# A minibinder against a DUF7344 protein from Halostella

The target surface covered by the binder was largely helical, with nonpolar patches bordered by charged side chains. It belonged to a DUF7344 domain-containing protein from Halostella, and the binder was a 70-residue miniprotein. All structures, and all judgments of whether binding rose, fell or held steady, were computed rather than measured.

Target sequence: MTVTVGDPNDVFCALSDARRRHVLYYLLEHDDASLDELADVISGWLTVGRGMTTTPHRRNRIRTDLHHVHLPMLADFGFLEYDWESHHVELRDLSDEIHKLLDESLSVERARTTETPSPLRSQGG

Starting binder sequence: MSEEEEIREFLERLLKILRKMLKHAKSETYKAFVLDFVRELLENYGPYFPYLSPEGRRIVRELERELEKA

Backbone model:
């Protein structure tokens, strides 16, 4: 079954969590990833880019949340395919409008590097 | 495994990922994002770099060169 994301509620839900945003930013440029690659990218971003110190133990929490919550949610919305057994993630074809929105979202993300971030440690997890 | 070794292993993996991200960046916005990420890593984790593997240290030098070019 091919599902194409288009529902604004799903788009807003996807973009409301930093971990989900960074999954999408990575896949837009690289098309696919493993769960472990995404865990490393997201852990790195939260550790080095926000003036916060995160131990490697938090990487395991991020990986677990990606596997059980965020990747399945993004798959249900139609953004990506996630193979639960192999941990392979692959971006689906997204409309030009969604690509543009994600590009703008990343620009906003960069502008916030000197401000209060939306960390994974917030209550949104 | 000790906490220090866990941090080192995390850095080893992150360095490899950052090199890949920068090498394959297609958009200018994403490339700039990755370079911001690299800059923060180099600024905040310098004390760990002497303890990286030879490969990890090579990647650090490669990323430093990429920042200079940007």
């Amino acid at each position: 079954m091919t599902v194409t994301v288009g529902d604004p509620n799903d788009v807003f839900c996807a973009l409301s969590d930093a971990r989900r945003r960074h999954v999408l930013y990575y896949l837009l440029e690289h098309d696919d990833a493993s769960l472990d690659e995404l865990a490393d990218v997201i852990s790195g971003w939260l550790t080095v880019g926000r003036g916060m110190t995160t131990t490697p133990h938090r990487r395991n929490r991020i990986r677990t949340d990606l596997h059980h919550v965020h990747l399945p949610m993004l798959a249900d919305f139609g953004f990506l395919e996630y193979d639960w057994e192999s941990h392979h993630v692959e971006l689906r074809d997204l409309s030009d409008e969604i690509h543009k929105l994600l590009d703008e979202s990343l620009s906003v993300e960069r502008a916030r590097t000197t401000e209060t971030p939306s960390p994974l440690r917030s209550q949104g997890g | 495994m000790s906490e220090e070794e866990e941090i080192r292993e995390f850095l080893e993996r992150l360095l490899k990922i950052l090199r890949k991200m920068l090498k394959h960046a297609k958009s200018e916005t994403y490339k700039a994002f990755v370079l911001d990420f690299v800059r923060e890593l180099l600024e905040n984790y310098g004390p760990y770099f002497p303890y990286l593997s030879p490969e990890g240290r090579r990647i650090v030098r490669e990323l430093e060169r990429e920042l200079e070019k940007a």

The binder's first helix ran along target Glu37, Asp40, Val41 and Gly44. A loop passed target Glu29, and the second helix lay against target Trp45, Val48, Leu106 and Arg110. Each trial was built on, and compared with, the best design so far. Substituted positions always belong to the binder.

## The helices beside target Asp40 and Gly44

Trial 1 put valine in place of Leu14, which had rested on target Gly44, and alanine in place of Ile17, which had contacted target Glu37 and Val41. The change was predicted to hurt binding and was discarded. Val14 still reached Gly44, but Ala17 only grazed target Asp40 and Val41. Shortening both side chains probably left this face less well filled.

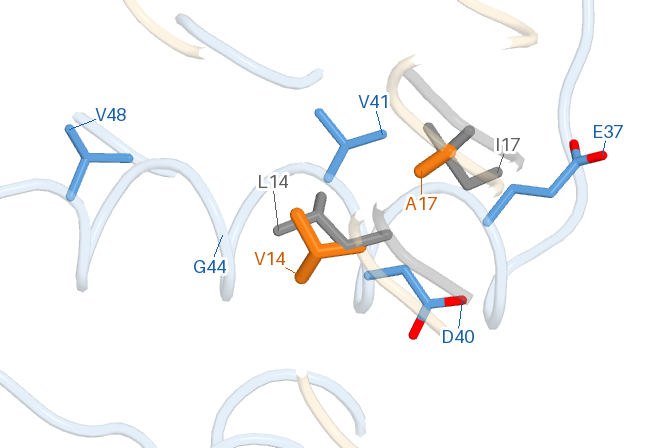
Valine in place of Leu14 and alanine in place of Ile17, with old side chains gray, new ones orange and target Glu37, Asp40, Val41, Gly44 and Val48 blue. The close-ups each come from a single predicted structure, whose polar contacts are dashed; the description keeps to bonds found in a majority of the models.

Trial 2 introduced tyrosine in place of both Arg13 and Glu40. Arg13 had formed a salt bridge with target Asp40, close to the like-charged target Arg59, while Glu40 had touched target Gly49. The variant showed a large loss in predicted affinity and was dropped. It could not be placed reliably on the target, so contacts offered no explanation.

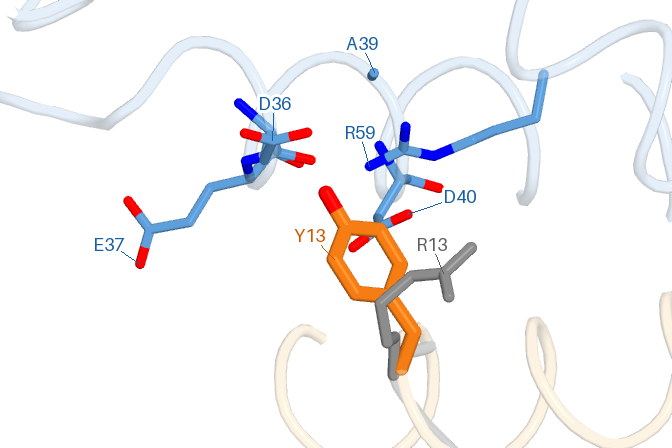
Tyrosine in place of Arg13, laid onto the earlier pose near target Glu37, Asp40 and Arg59.

Trial 3 used aspartate in place of Arg13 and tryptophan in place of Asp36, residues that had paired with target Asp40 and Arg110, respectively. The substitutions severely compromised modelled affinity and were not kept. Asp13 paired with target Arg59 but sat near the equally negative Asp40. Trp36 lay against target Trp45, Gly49 and Thr113. These new contacts apparently did not offset the repulsion and the loss of the original salt bridges.

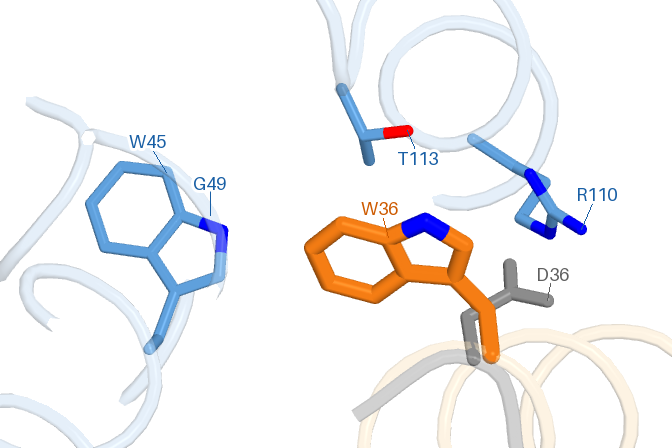
Tryptophan in place of Asp36, with target Trp45, Gly49, Arg110 and Thr113.

Trial 4 placed leucine at Glu3, which had no lasting target contact, and asparagine in place of Leu14, the neighbour of target Gly44. Predicted binding moved essentially nowhere, and the starting design was retained. Leu3 likewise made no lasting contact, while Asn14 hydrogen-bonded to the backbone of target Asp40. That bond may have compensated for the lost nonpolar contact.

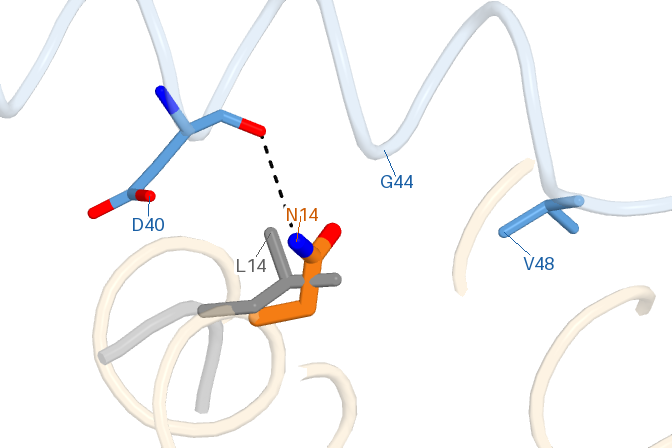
Asparagine in place of Leu14, with target Asp40, Gly44 and Val48.

## The face toward target Leu106 and Arg110

Trial 5 put leucine in place of Tyr30 and aspartate in place of Ala32. The tyrosine had contacted target Glu29, His30 and Leu106 and hydrogen-bonded to His30; the alanine had touched target Arg110. According to the structural model, the pair greatly decreased binding, and it was rejected. No dependable pose emerged. Removing the broad aromatic ring was a plausible cause, but its effect was not isolated.

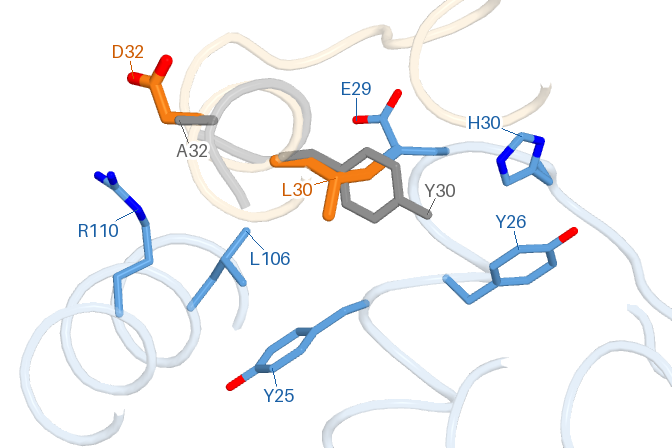
Leucine in place of Tyr30 and aspartate in place of Ala32, with target Glu29, His30, Leu106 and Arg110.

Trial 6 tested methionine in place of Arg13, the partner of target Asp40, and isoleucine in place of Phe33, which had lain against target His22, Trp45, Leu106 and Arg110. The binder was expected to hold the target far more loosely, and neither substitution was kept. Its position was too uncertain to reveal which was responsible.

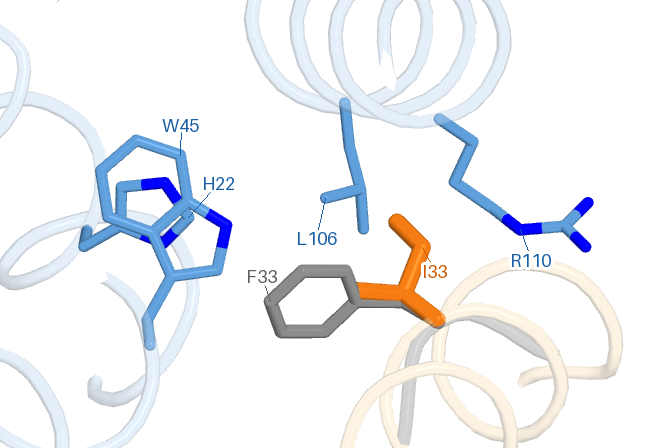
Isoleucine in place of Phe33, laid onto the earlier pose with target His22, Trp45, Leu106 and Arg110.

## Charged positions along the rim

Trial 7 introduced proline in place of both Glu6, which had touched target Pro56, and Arg13, salt-bridged to target Asp40. The change was predicted to be roughly neutral and was not adopted. Pro6 still met Pro56, Pro13 only brushed Asp40, and binder Ile17 gained contact with target Tyr26. The salt bridge thus appeared dispensable in this combination. Proline usually disturbs helices, and the contacts did not explain its tolerance here.

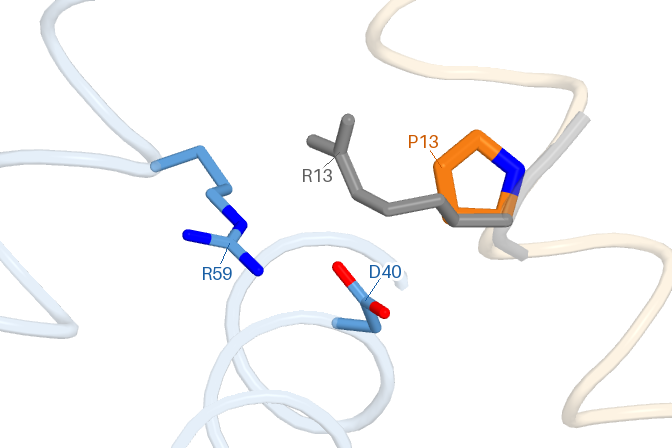
Proline in place of Arg13, with target Asp40 and Arg59.

Trial 8 used isoleucine in place of Leu22, which had no persistent target contact, and aspartate in place of Glu40, beside target Gly49. Computed affinity was about level with the best design so far, which remained unchanged. Ile22 also lacked a persistent contact, and the new aspartate still touched Gly49. Both substitutions conserved the original chemistry, probably explaining the similar result.

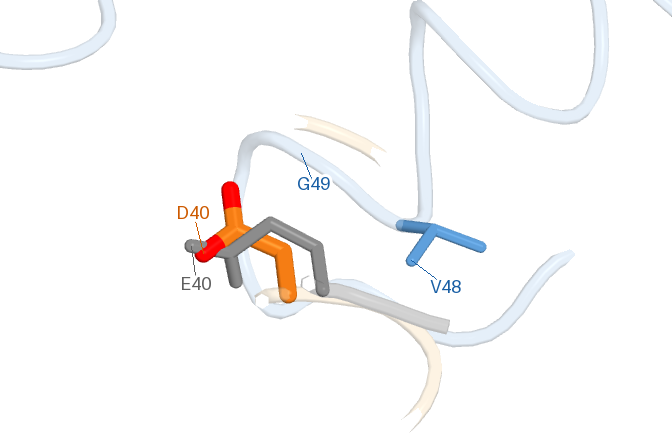
Aspartate in place of Glu40, with target Val48 and Gly49.

Trial 9 put glutamine in place of Glu3, which had no stable partner, and serine in place of Lys20, which had formed a salt bridge with target Glu37. The pair lowered predicted affinity and was set aside. Gln3 only skimmed target Thr55, and Ser20 made no stable contact. The likely cost was that serine, short and uncharged, could not maintain the salt bridge.

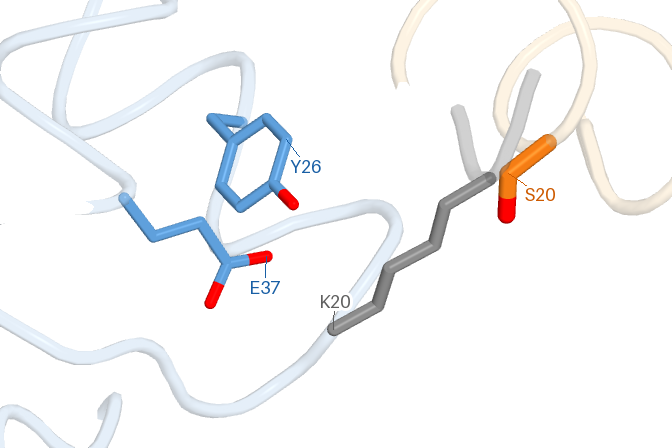
Serine in place of Lys20, with target Tyr26 and Glu37.

## Aromatic side chains and their neighbours

Trial 10 combined arginine in place of Glu6, beside target Pro56, with isoleucine in place of Phe33, which had contacted target His22, Trp45, Leu106 and Arg110. This pushed modelled binding sharply downward, and the variant was dropped. Arg6 still touched Pro56, while Ile33 kept the phenylalanine's partners except His22. Both isoleucine variants had now fared badly, hinting that its branched shape suited this helical position poorly, although it was never tested alone.

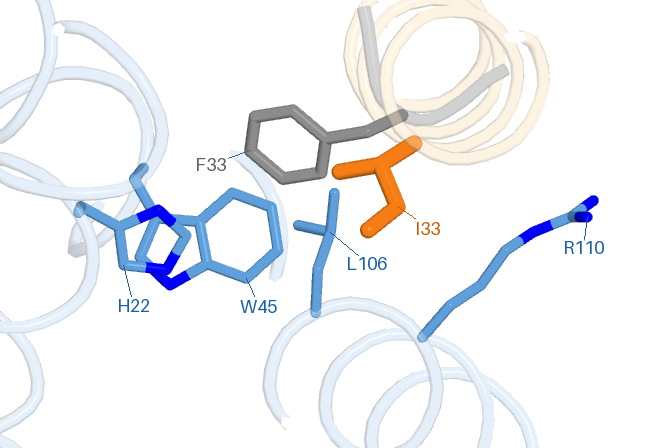
Isoleucine in place of Phe33, with target His22, Trp45, Leu106 and Arg110.

Trial 11 used glutamine in place of Glu6 and valine in place of Thr29, which had contacted target Pro56 and Leu106, respectively. The model left binding essentially unaffected, and the starting design stood. Both new residues kept those contacts. Each resembled its predecessor in shape, suggesting that neither the charge nor the hydroxyl was essential.

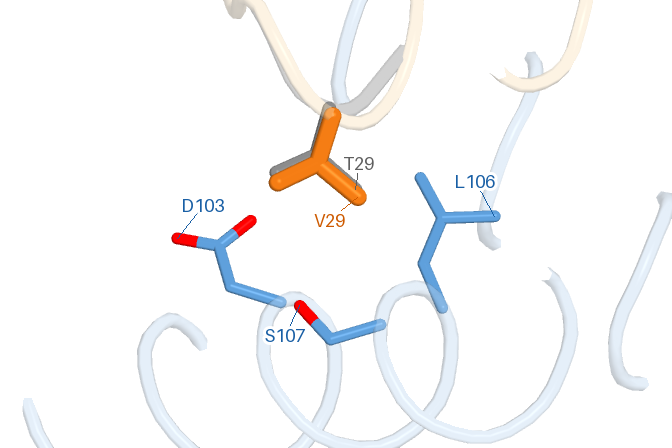
Valine in place of Thr29, with target Asp103, Leu106 and Ser107.

Trial 12 put alanine in place of Leu14, against target Gly44, and methionine in place of Tyr30, against target Glu29, His30 and Leu106. The binder was predicted to grip much more loosely, and the pair was discarded. No reliable pose was found. As in trial 5, position 30 had lost its ring, though shrinking residue 14 could also have contributed.

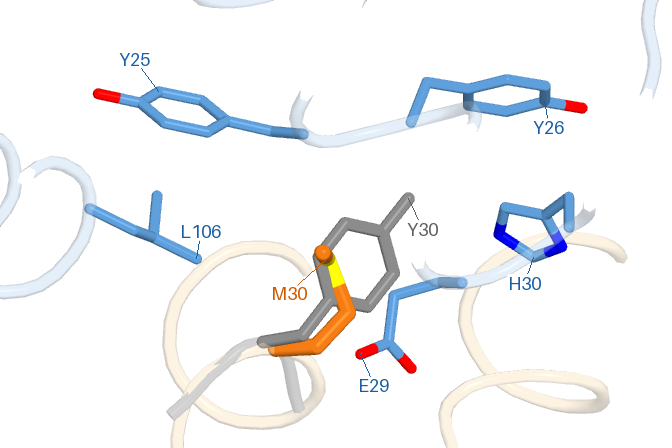
Methionine in place of Tyr30, laid onto the earlier pose with target Tyr25, Glu29, His30 and Leu106.

Trial 13 tested leucine in place of Ile17, which had touched target Glu37 and Val41, and alanine in place of Asp36, the partner of target Arg110. The change was computed to weaken binding and was not kept. Leu17 retained only Val41, and Ala36 made marginal contact with target Thr113 and Thr114. Either the altered fit or the missing salt bridge could have been responsible.

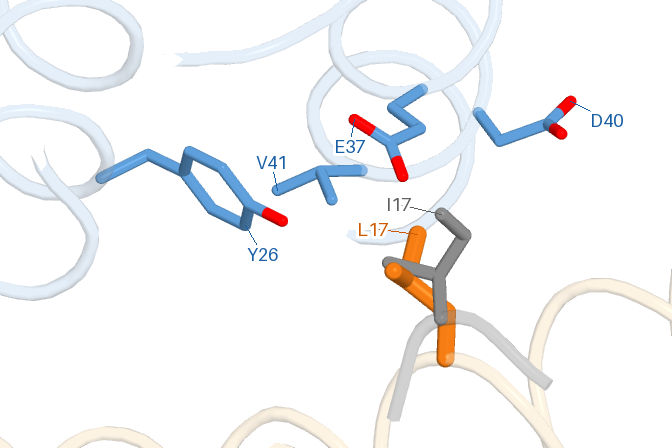
Leucine in place of Ile17, with target Tyr26, Glu37, Asp40 and Val41.

Trial 14 introduced alanine in place of Phe33, which had contacted target His22, Trp45, Leu106 and Arg110, and tyrosine in place of Glu40, beside target Gly49. The variant gained predicted affinity and became the best design so far. Ala33 still touched Trp45 and Leu106. Tyr40 lay against Gly49 and target Thr113, hydrogen-bonding to the latter's backbone, and binder Met21 now reached Trp45.

Small, helix-favoring alanine may have let the binder settle in a way that neither phenylalanine nor isoleucine allowed, while tyrosine extended the interface. Neither could be credited separately. Tyr40 had also appeared in trial 2, so the loss there presumably reflected Tyr13 or the retained Phe33.

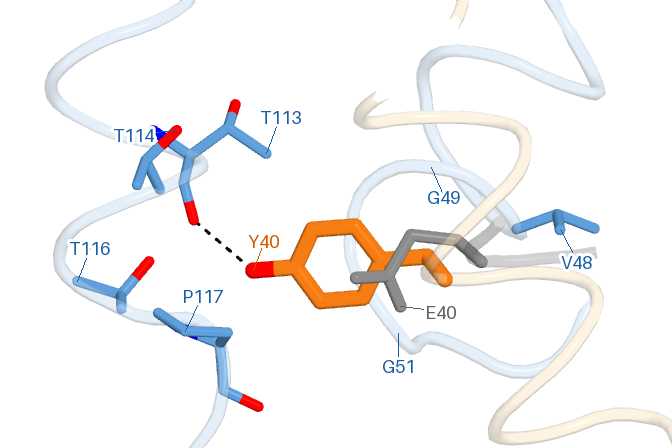
Tyrosine in place of Glu40, with target Val48, Gly49, Gly51 and Thr113.

Trial 15 put tyrosine in place of Phe10 and phenylalanine in place of Tyr30. In the updated design, Phe10 had contacted target Asp40, Ser43, Gly44 and Thr54; Tyr30 had contacted target Tyr25, Glu29 and Leu106 and hydrogen-bonded to target His30. The pair boosted modelled affinity and was carried forward with Ala33 and Tyr40.

Tyr10 hydrogen-bonded to the backbone of target Asp40 and Gly44 and rested against Asp40, Thr54 and Arg59. Phe30 lost the hydrogen bond but lay among target Tyr25, Glu29, His30, Trp45 and Leu106. The exchange plausibly supplied a hydroxyl where backbone partners were available and removed one where a plain ring fitted well.

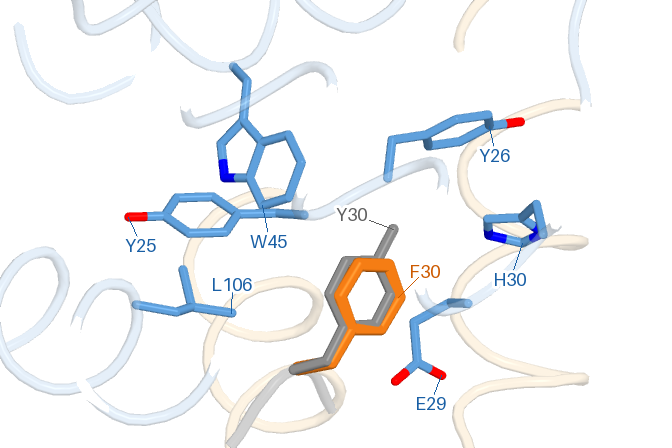
Phenylalanine in place of Tyr30, with target Tyr25, Glu29, His30, Trp45 and Leu106.

## The first helix and the connecting loop

Trial 16 used leucine in place of Arg13 and valine in place of Lys20. These had formed salt bridges with target Asp40 and Glu37, respectively, and Lys20 had also touched target His30. Predicted binding fell steeply, and the variant was rejected. It had no trustworthy pose, but stripping both positive charges from a face opposite acidic residues was a plausible cause.

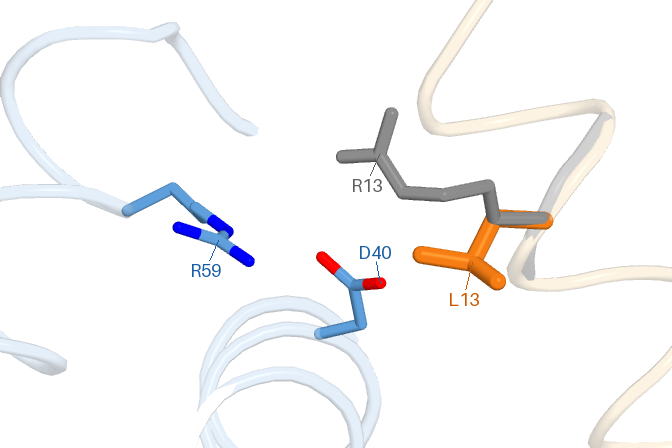
Leucine in place of Arg13, laid onto the earlier pose with target Asp40 and Arg59.

Trial 17 put serine in place of Ala25, which had grazed target Glu29, and proline in place of Lys26, which had contacted Glu29 and hydrogen-bonded to it through the binder backbone. The structural model indicated a large decrease in binding, and neither was kept. The binder shifted, both new residues lacked lasting contacts, and binder Ser27 lost its hydrogen bond to target Asp103. Proline has no backbone amide hydrogen and restricts loop shape, which may have undone the attachment to Glu29.

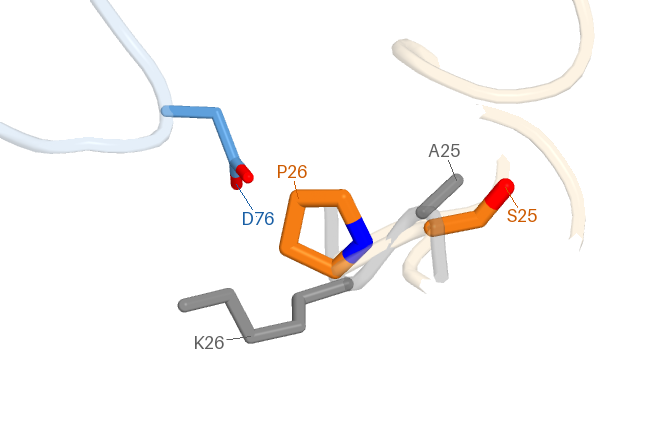
Proline in place of Lys26 and serine in place of Ala25, with the old binder laid onto the new pose near target Asp76.

## The complete interface

The best design overall came from trial 15 and differed from the start by Tyr10, Phe30, Ala33 and Tyr40. Its predicted binding was far better than the starting design's, and its interface was modelled with confidence.

Final binder sequence: MSEEEEIREYLERLLKILRKMLKHAKSETFKAAVLDFVRYLLENYGPYFPYLSPEGRRIVRELERELEKA

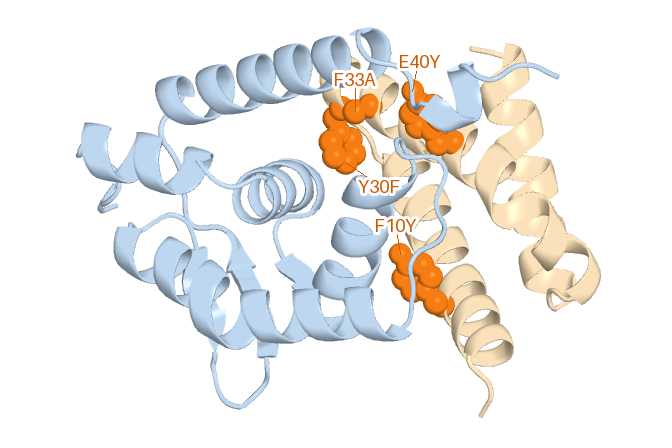
The final complex, with the target pale blue, the binder pale orange and side chains differing from the start as orange spheres.

The predictions favored an aromatic ring at binder position 30, with phenylalanine lying among target Tyr25, His30, Trp45 and Leu106. They favored tyrosine at position 10, within reach of the target backbone, and alanine at 33 together with tyrosine at 40. In the final model, Tyr40 rested on target Val48 and Gly49 without its earlier bond to Thr113, so that bond appeared optional. Binder Ile17, Met21 and Phe37 supplied nonpolar contacts around target Val41 and Trp45.

At the rim, the predictions favored retaining binder Lys20 opposite target Glu37 and binder Asp36 opposite target Arg110. Arg13 opposite target Asp40 was the safer choice, although a proline variant was tolerated. They also favored a loop whose backbone at positions 26 and 27 could bond to target Glu29. Binder positions 3, 6, 22 and 29 accepted some variation.

The predictions disfavored variants with leucine or methionine at 30, isoleucine at 33, alanine or leucine at 17, proline at 26, or aspartate, tyrosine, methionine or leucine at 13. Because substitutions were always tested in pairs, each of these preferences remained an inference.